Engineer: The target is restriction endonuclease subunit S, from the Terrabacteria group: MNIDTRDWRGFKIEDLFSHFERGKANQTKLEEGSEVFYVGAKRDNNGVMLHCAYDENLISKGNCIVFISNGQGSVGYANYMNIDFIASTDLILGYADWLNEPIGLFLSTIFSLERPKYSFGRKWGRYLKTTVVDLPIQRDSYGQPVIDASNRFSPKGYIPDWKYMEELIGSIWSDLYMRLIVGHIAQRIQ

The starting design is a 65-residue minibinder: MTERERRRRERERRYEERMRRAEEIMRRAREEGMSDAEYRALAFLLLTIVDYAELLDLEEDRRRR

Predicted starting complex, target first:
Amino acid sequence: MNIDTRDWRGFKIEDLFSHFERGKANQTKLEEGSEVFYVGAKRDNNGVMLHCAYDENLISKGNCIVFISNGQGSVGYANYMNIDFIASTDLILGYADWLNEPIGLFLSTIFSLERPKYSFGRKWGRYLKTTVVDLPIQRDSYGQPVIDASNRFSPKGYIPDWKYMEELIGSIWSDLYMRLIVGHIAQRIQ
Amino acid sequence: MTERERRRRERERRYEERMRRAEEIMRRAREEGMSDAEYRALAFLLLTIVDYAELLDLEEDRRRR
Repeated sequence: MNIDTRDWRGFKIEDLFSHFERGKANQTKLEEGSEVFYVGAKRDNNGVMLHCAYDENLISKGNCIVFISNGQGSVGYANYMNIDFIASTDLILGYADWLNEPIGLFLSTIFSLERPKYSFGRKWGRYLKTTVVDLPIQRDSYGQPVIDASNRFSPKGYIPDWKYMEELIGSIWSDLYMRLIVGHIAQRIQ
Repeated sequence: MTERERRRRERERRYEERMRRAEEIMRRAREEGMSDAEYRALAFLLLTIVDYAELLDLEEDRRRR
């Protein structure tokens, strides 16, 4: 699979989202349980540290991009979270109406690749304001950029190509998933 | 062996198979002459997807009795 970025254009990370929320919890606020994930400043396992009891005062809505904003060695990494969860105060959660599972997986990859190399800086707010990521953009049948007059995502009016992101992730997911399903079924019927 | 141990071993097998497939995709990309930058991006993407699939497996196990 090849990713050709020559026709991509720059977007400030901050300008892609409609709003951000900080995580509400630390481990001392958690009650024992197995109802929801507690997510922290951890690169591995999508950030999941443990299960805990549901708490309406601590819960964060799923369908967000989770940025690690504080922590040793993990600052700048991003993940996609599909379900409601409890988030550490070390996290910043990005929400937008364009966000779904495949777009979230694509963008969390791009954001993680573009993270600042000074991982102990703790300047996540500056990272959001200054980091430009190259993304595929929507183009008409002549190859020209589709322009959004309201400049919602870019001062030049560029619009990220959400469909490209969905299709790329969908093809990779199907390749991985198809192989696992077929192998699993074959073992079961033998 | 307990039911929890059985489910954990099943998750581990799924994870290992996803990693094997990811490695095969990476091997093919190397053979096709992908640039170092593209190769790193593909590796990150594959690992992102594999880690997310593991999250889905953990959530499915939580929902079971």

Where does it sit?

Analyst: Mainly through its second helix, it covers a largely hydrophobic helical surface that includes target Leu105, Thr109, Ile172 and Trp173, and reaches strands bearing Phe37 and His51. The structures are computed, and every effect described rests on a prediction model's assessment of the interface, not on measurement.

Engineer: The first mutant changes binder threonine 48 to isoleucine and tyrosine 52 to leucine. What happens?

Analyst: Thr48 hydrogen-bonds to target Thr109. Tyr52 lies among target Tyr80, Asn82, Leu105 and Trp173 and hydrogen-bonds to Glu101. The mutant ranks far lower than the reference, meaning the best design so far, and has no reliable placement. Losing both hydroxyls may contribute.

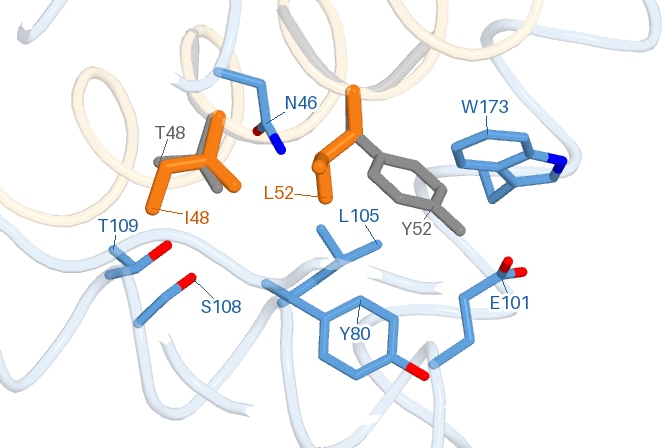
Substitutions to Ile48 and Leu52 are overlaid on the reference pose near target Glu101, Thr109 and Trp173, with old side chains gray, new ones orange and target residues blue. Here and below, any dashes link polar atoms that lie close in one sampled model; the text counts only contacts that most of the models share.

Engineer: And arginine 40 to leucine with isoleucine 49 to asparagine?

Analyst: Arg40 grazes target Leu113, while Ile49 rests against Ile172 and Trp173. The pair is predicted to be very harmful, leaving the pose uncertain. A polar amide probably suits that greasy patch poorly, though neither substitution is isolated.

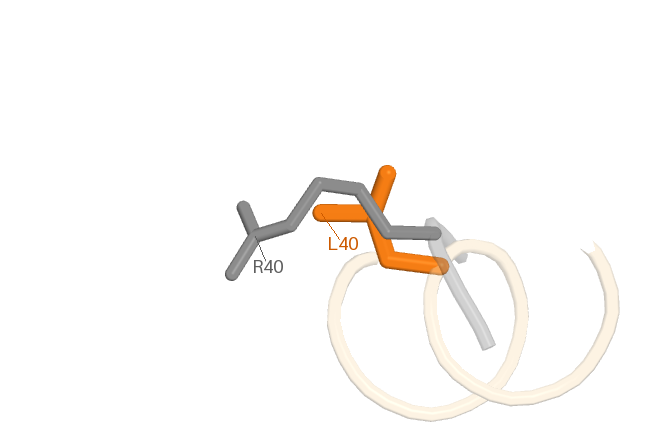
Arginine 40 to leucine is overlaid on the reference pose, with no target residue near enough to draw.

Engineer: What about tyrosine 52 to leucine alone?

Analyst: This removes the ring beside target Trp173 and the hydrogen bond to Glu101. It is predicted to bind far worse, with no dependable pose. Leucine presumably lacks the reach and polar tip this pocket favors.

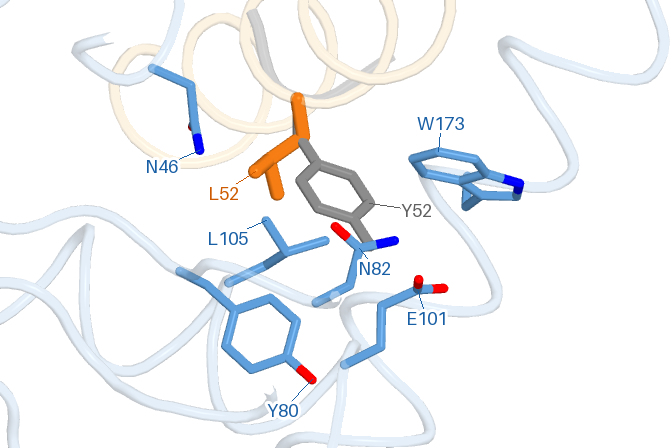
Tyrosine 52 to leucine is overlaid on the reference pose among target Tyr80, Glu101 and Trp173.

Engineer: How does leucine 45 to tyrosine fare?

Analyst: Leu45, on the second helix, nestles against target Thr109, Ile169 and Ile172. The mutant is a far poorer predicted binder and cannot be placed with confidence. A bulky ring with a hydroxyl may not fit there.

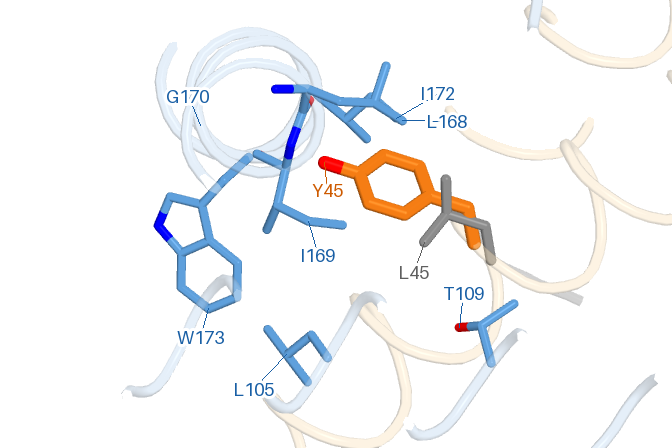
Leucine 45 to tyrosine is overlaid on the reference pose near target Thr109, Ile169 and Ile172.

Engineer: Next is isoleucine 49 to valine with glutamate 59 to asparagine.

Analyst: Ile49 touches target Ile172 and Trp173; Glu59, farther along the helix, touches Phe37 and Ile83. This mutant ranks far higher and becomes the reference. Both positions keep their partners, Val49 adds target Leu176, and binder Leu45 and Thr48 gain target Leu168 and Leu105, respectively. The helix may seat better, but either substitution could be responsible.

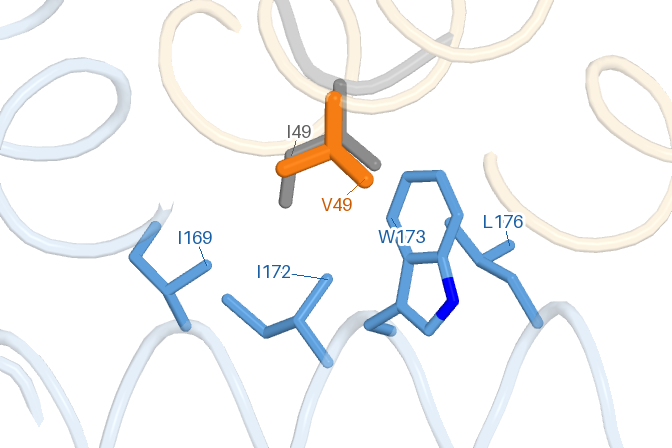
Isoleucine 49 to valine appears beside target Ile172, Trp173 and Leu176.

Engineer: From there, what about glutamate 38 to phenylalanine and arginine 62 to tyrosine?

Analyst: Glu38 brushes target Ile3. Arg62 hydrogen-bonds to the backbone of target Ser34 and Glu35 and leans on Phe37 and His51. The pair is predicted to diminish binding sharply, and no clear pose emerges. Losing arginine's backbone bonds is a plausible cause.

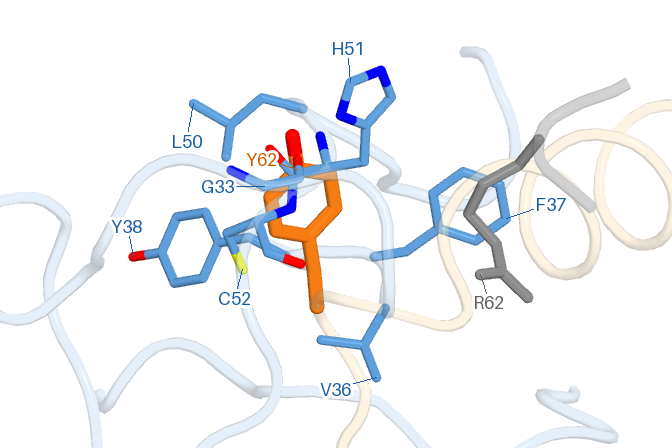
Arginine 62 to tyrosine is overlaid on the reference pose near target Phe37 and His51.

Engineer: On the first helix, arginine 13 to glutamate and arginine 18 to serine?

Analyst: Arg13 only skims target His184, and Arg18 lies against Leu180. The mutant ranks far lower, with its placement unresolved. Those sparse contacts do not explain so large a drop.

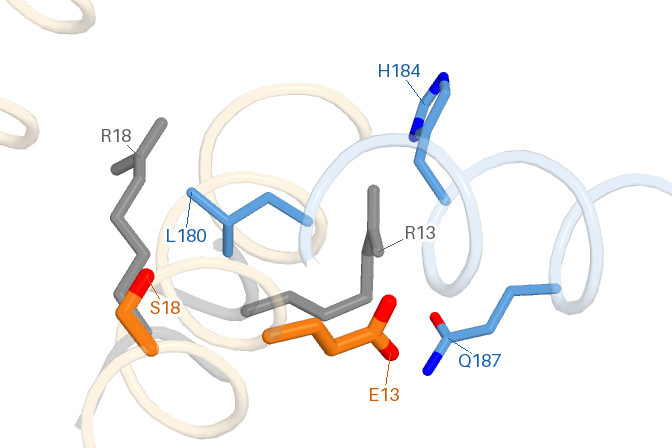
Substitutions to Glu13 and Ser18 appear with target Leu180, His184 and Gln187.

Engineer: Arginine 28 to methionine with tyrosine 52 to tryptophan?

Analyst: Arg28, on the first helix, sits near the similarly charged target Arg179. Tyr52 now hydrogen-bonds to both target Asn82 and Glu101. The mutant is predicted to bind far worse and lacks a trustworthy pose. Tryptophan probably cannot reproduce tyrosine's bonds, which may outweigh any relief of repulsion.

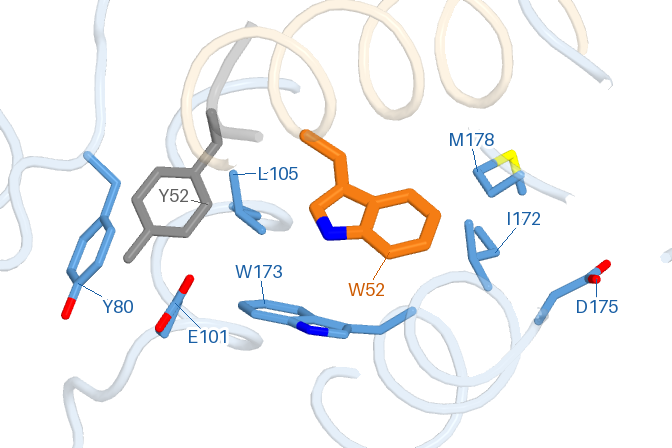
Tyrosine 52 to tryptophan is drawn with target Tyr80, Glu101 and Trp173.

Engineer: What of arginine 18 to glutamate and leucine 42 to phenylalanine?

Analyst: Arg18 contacts target Leu180, and Leu42 contacts Met1. Together the substitutions are predicted to be very harmful, with no settled pose. Charge reversal or crowding could be at fault; the contacts do not say which.

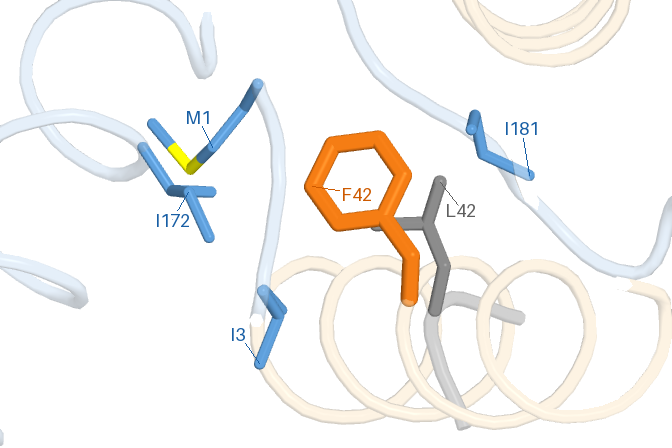
Leucine 42 to phenylalanine is shown with target Met1, Ile3 and Ile172.

Engineer: And arginine 40 to histidine with valine 49 to alanine?

Analyst: Arg40 now rests on target Leu113, near positively charged Arg115, while Val49 meets target Ile172, Trp173 and Leu176. This ranks far lower, without a reliable pose. Alanine may underfill the patch, but the Asn49 mutant also lacks Arg40, so that loss could matter too.

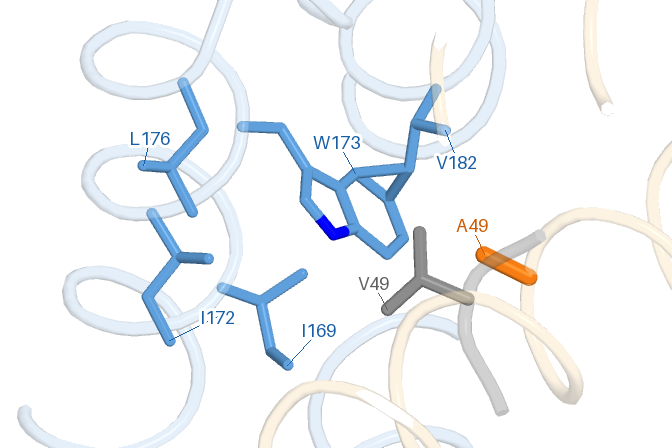
Valine 49 to alanine appears with target Ile172, Trp173 and Leu176.

Engineer: How about alanine 53 to methionine and arginine 65 to leucine?

Analyst: Ala53 hardly reaches target Trp173, and Arg65, in the binder's tail, has no consistent partner. The pair is predicted to boost binding and is carried forward. Met53 covers target Trp173 and Leu176, while Leu65 meets Ser34 and His51. Added packing at either spot could account for it.

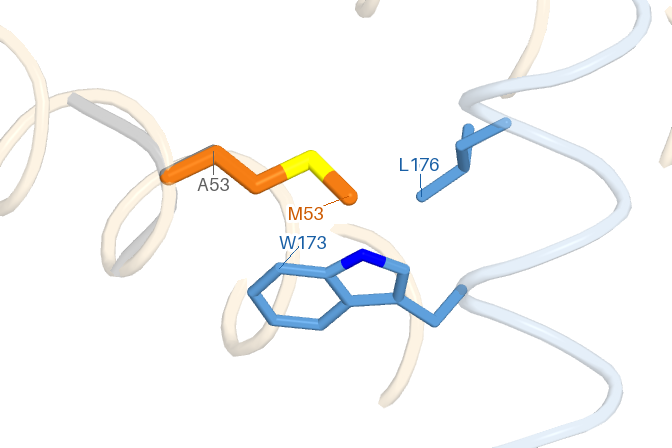
Alanine 53 to methionine is drawn beside target Trp173 and Leu176.

Engineer: Threonine 48 to methionine and aspartate 51 to lysine?

Analyst: Thr48 touches target Leu105 and hydrogen-bonds to Thr109; Asp51 bonds through its backbone to target Asn46. The mutant is a far poorer predicted binder. Met48 spreads over target Phe106, Leu168 and their neighbors, and Lys51 bonds to target Asn79 and the Ala78 backbone, but in a different pose. The longer side chains may be incompatible with the earlier seating.

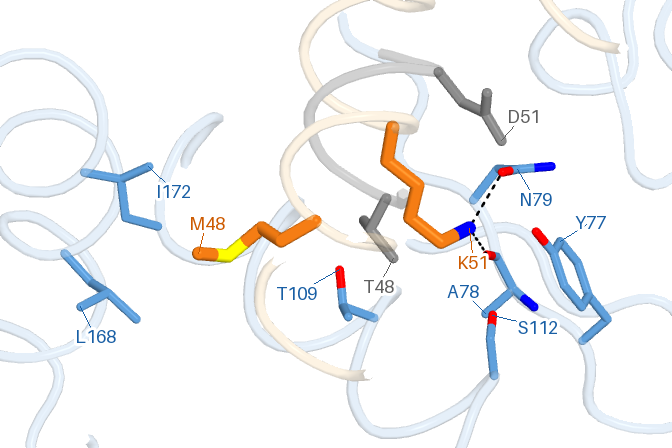
Substitutions to Met48 and Lys51 appear with target Ala78, Asn79, Thr109 and Leu168.

Engineer: What about aspartate 51 to tyrosine with leucine 55 to alanine?

Analyst: Both old residues contact target Asn46, and Leu55 also lies against Phe37 and Met81. This is predicted to diminish binding greatly, leaving no convincing pose. Lost hydrophobic contact at 55 or added bulk at 51 might explain it.

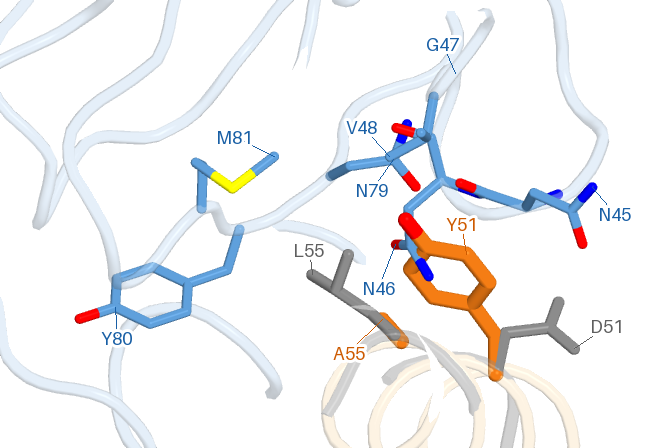
Substitutions to Tyr51 and Ala55 are overlaid on the reference pose near target Asn46 and Met81.

Engineer: And alanine 41 to leucine?

Analyst: Ala41, early in the second helix, just grazes target Thr109 and Leu113. The substitution is predicted to be helpful and joins the reference. Leu41 reaches target Trp8, and binder Leu45 trades target Ile169 for Phe106. Leucine likely fills hydrophobic space that alanine leaves open.

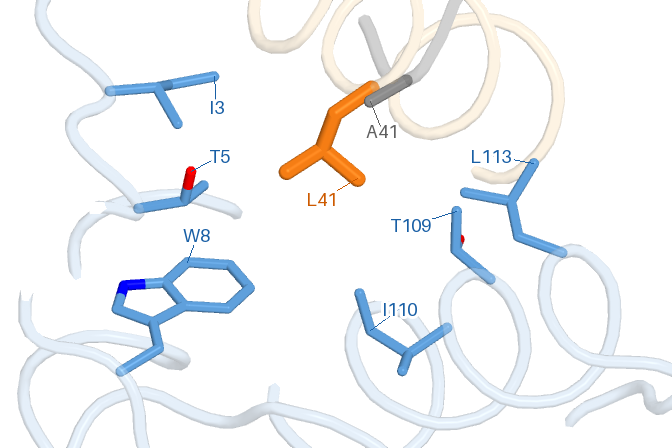
Alanine 41 to leucine is shown near target Trp8, Thr109 and Leu113.

Engineer: Leucine 55 to phenylalanine?

Analyst: Leu55 sits against target Phe37, Asn46 and Met81. The mutant ranks about the same, so leucine stays. Phe55 keeps those partners and adds target Val48, but binder Asp51 loses its backbone bond. Gains and losses may cancel.

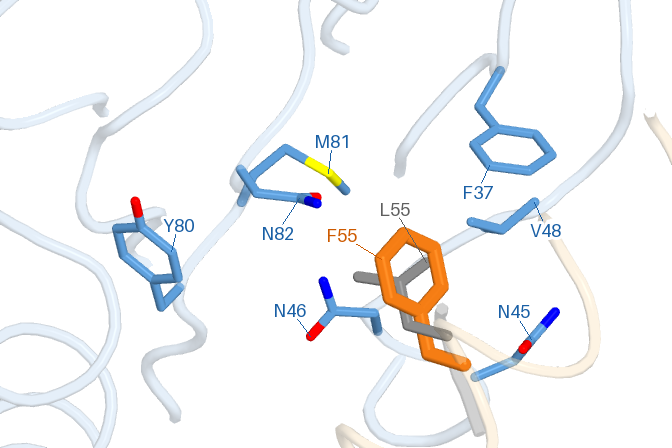
Leucine 55 to phenylalanine appears among target Phe37, Asn46, Val48 and Met81.

Engineer: Glutamate 38 to glutamine with phenylalanine 44 to tyrosine?

Analyst: Glu38 now touches target Ile3 and bonds to the Thr5 backbone, near negatively charged Asp4. Phe44 rests on target Leu113. The pair is predicted to be harmless but no improvement, and is not kept. Gln38 bonds to the Ile3 backbone instead, and Tyr44 retains Leu113, so the interactions seem roughly equivalent.

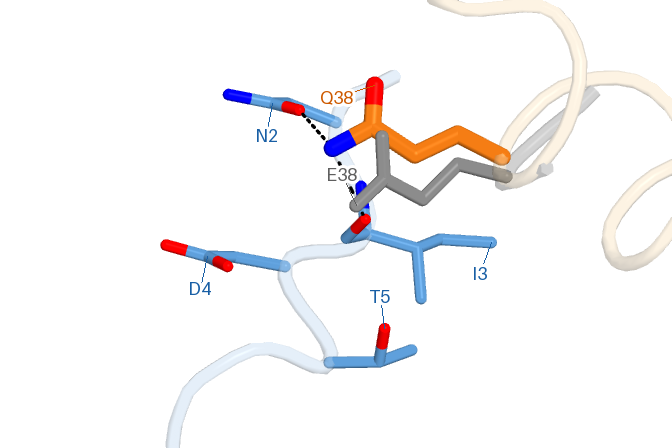
Glutamate 38 to glutamine is drawn with target Ile3, Asp4 and Thr5.

Engineer: What about leucine 41 to alanine and threonine 48 to valine?

Analyst: Leu41 contacts target Trp8, and Thr48 contacts Leu105 and Thr109. The mutant is predicted to bind far worse. Ala41 no longer reaches Trp8, and binder Val48 touches Thr109 without a hydrogen bond. Undoing the helpful leucine probably costs something, and the missing hydroxyl may add to it.

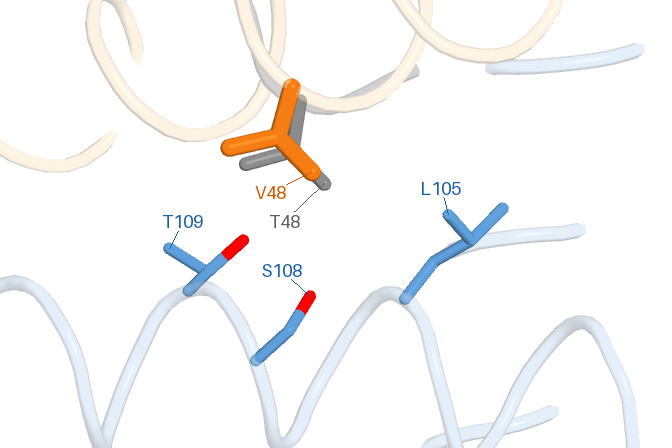
Threonine 48 to valine is shown beside target Leu105, Ser108 and Thr109.

Engineer: And phenylalanine 44 to histidine with valine 49 to glutamate?

Analyst: Phe44 touches target Leu113, while Val49 lies among Ile169, Ile172, Trp173 and Leu176. The mutant ranks lower. His44 keeps its partner, but Glu49 loses Ile169 and Leu176. A charge probably sits poorly in that patch, though histidine may share the blame.

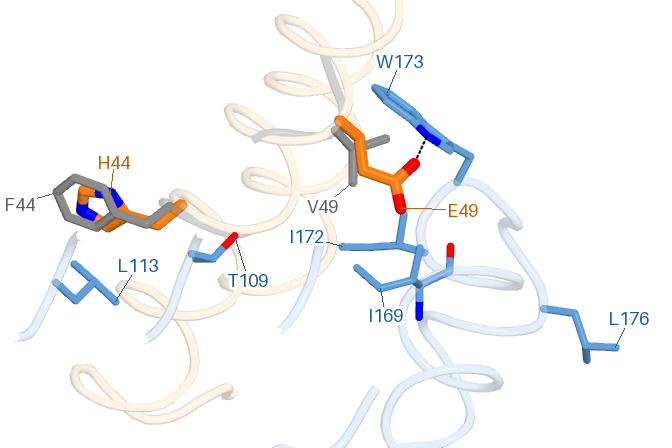
Substitutions to His44 and Glu49 appear with target Leu113, Ile172, Trp173 and Leu176.

Engineer: Which design is best overall?

Analyst: The one carrying Leu41, Val49, Met53, Asn59 and Leu65 ranks far higher than the start and has a confidently predicted interface: MTERERRRRERERRYEERMRRAEEIMRRAREEGMSDAEYRLLAFLLLTVVDYMELLDLNEDRRRL

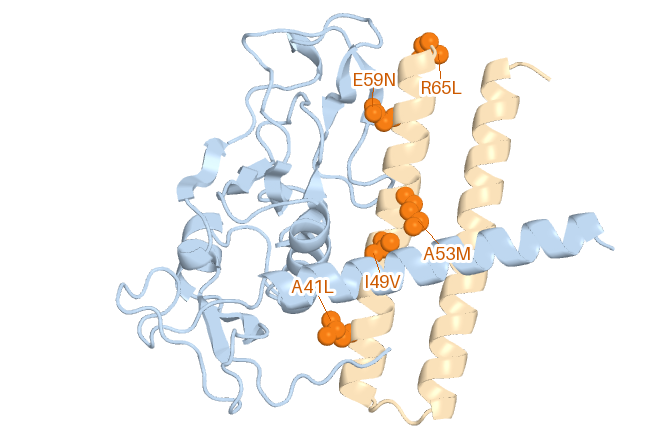
The final complex shows the target in pale blue, the binder in pale orange and side chains changed from the start as orange spheres.

Engineer: So what does this target want from a binder?

Analyst: The predictions favor a second helix with aliphatic side chains along the hydrophobic surface: Leu41 against target Trp8, Leu45 and Val49 around target Ile172, and Met53 over target Trp173 and Leu176. They strongly prefer tyrosine to leucine at 52, where the ring packs and the hydroxyl bonds to target Glu101 and Asn82. Hydrogen-bonding Thr48 and Arg62 also look worth keeping, though they, like Val49, Met53, Asn59 and Leu65, are judged only from paired substitutions. Position 55 accepts leucine or phenylalanine, and 44 appears to accept phenylalanine or tyrosine.

The predictions disfavor tyrosine at 45 and, less certainly, polar or tiny residues at 49, tryptophan at 52, bulk at 51, alanine at 55, and replacing binder Arg18 or Arg40.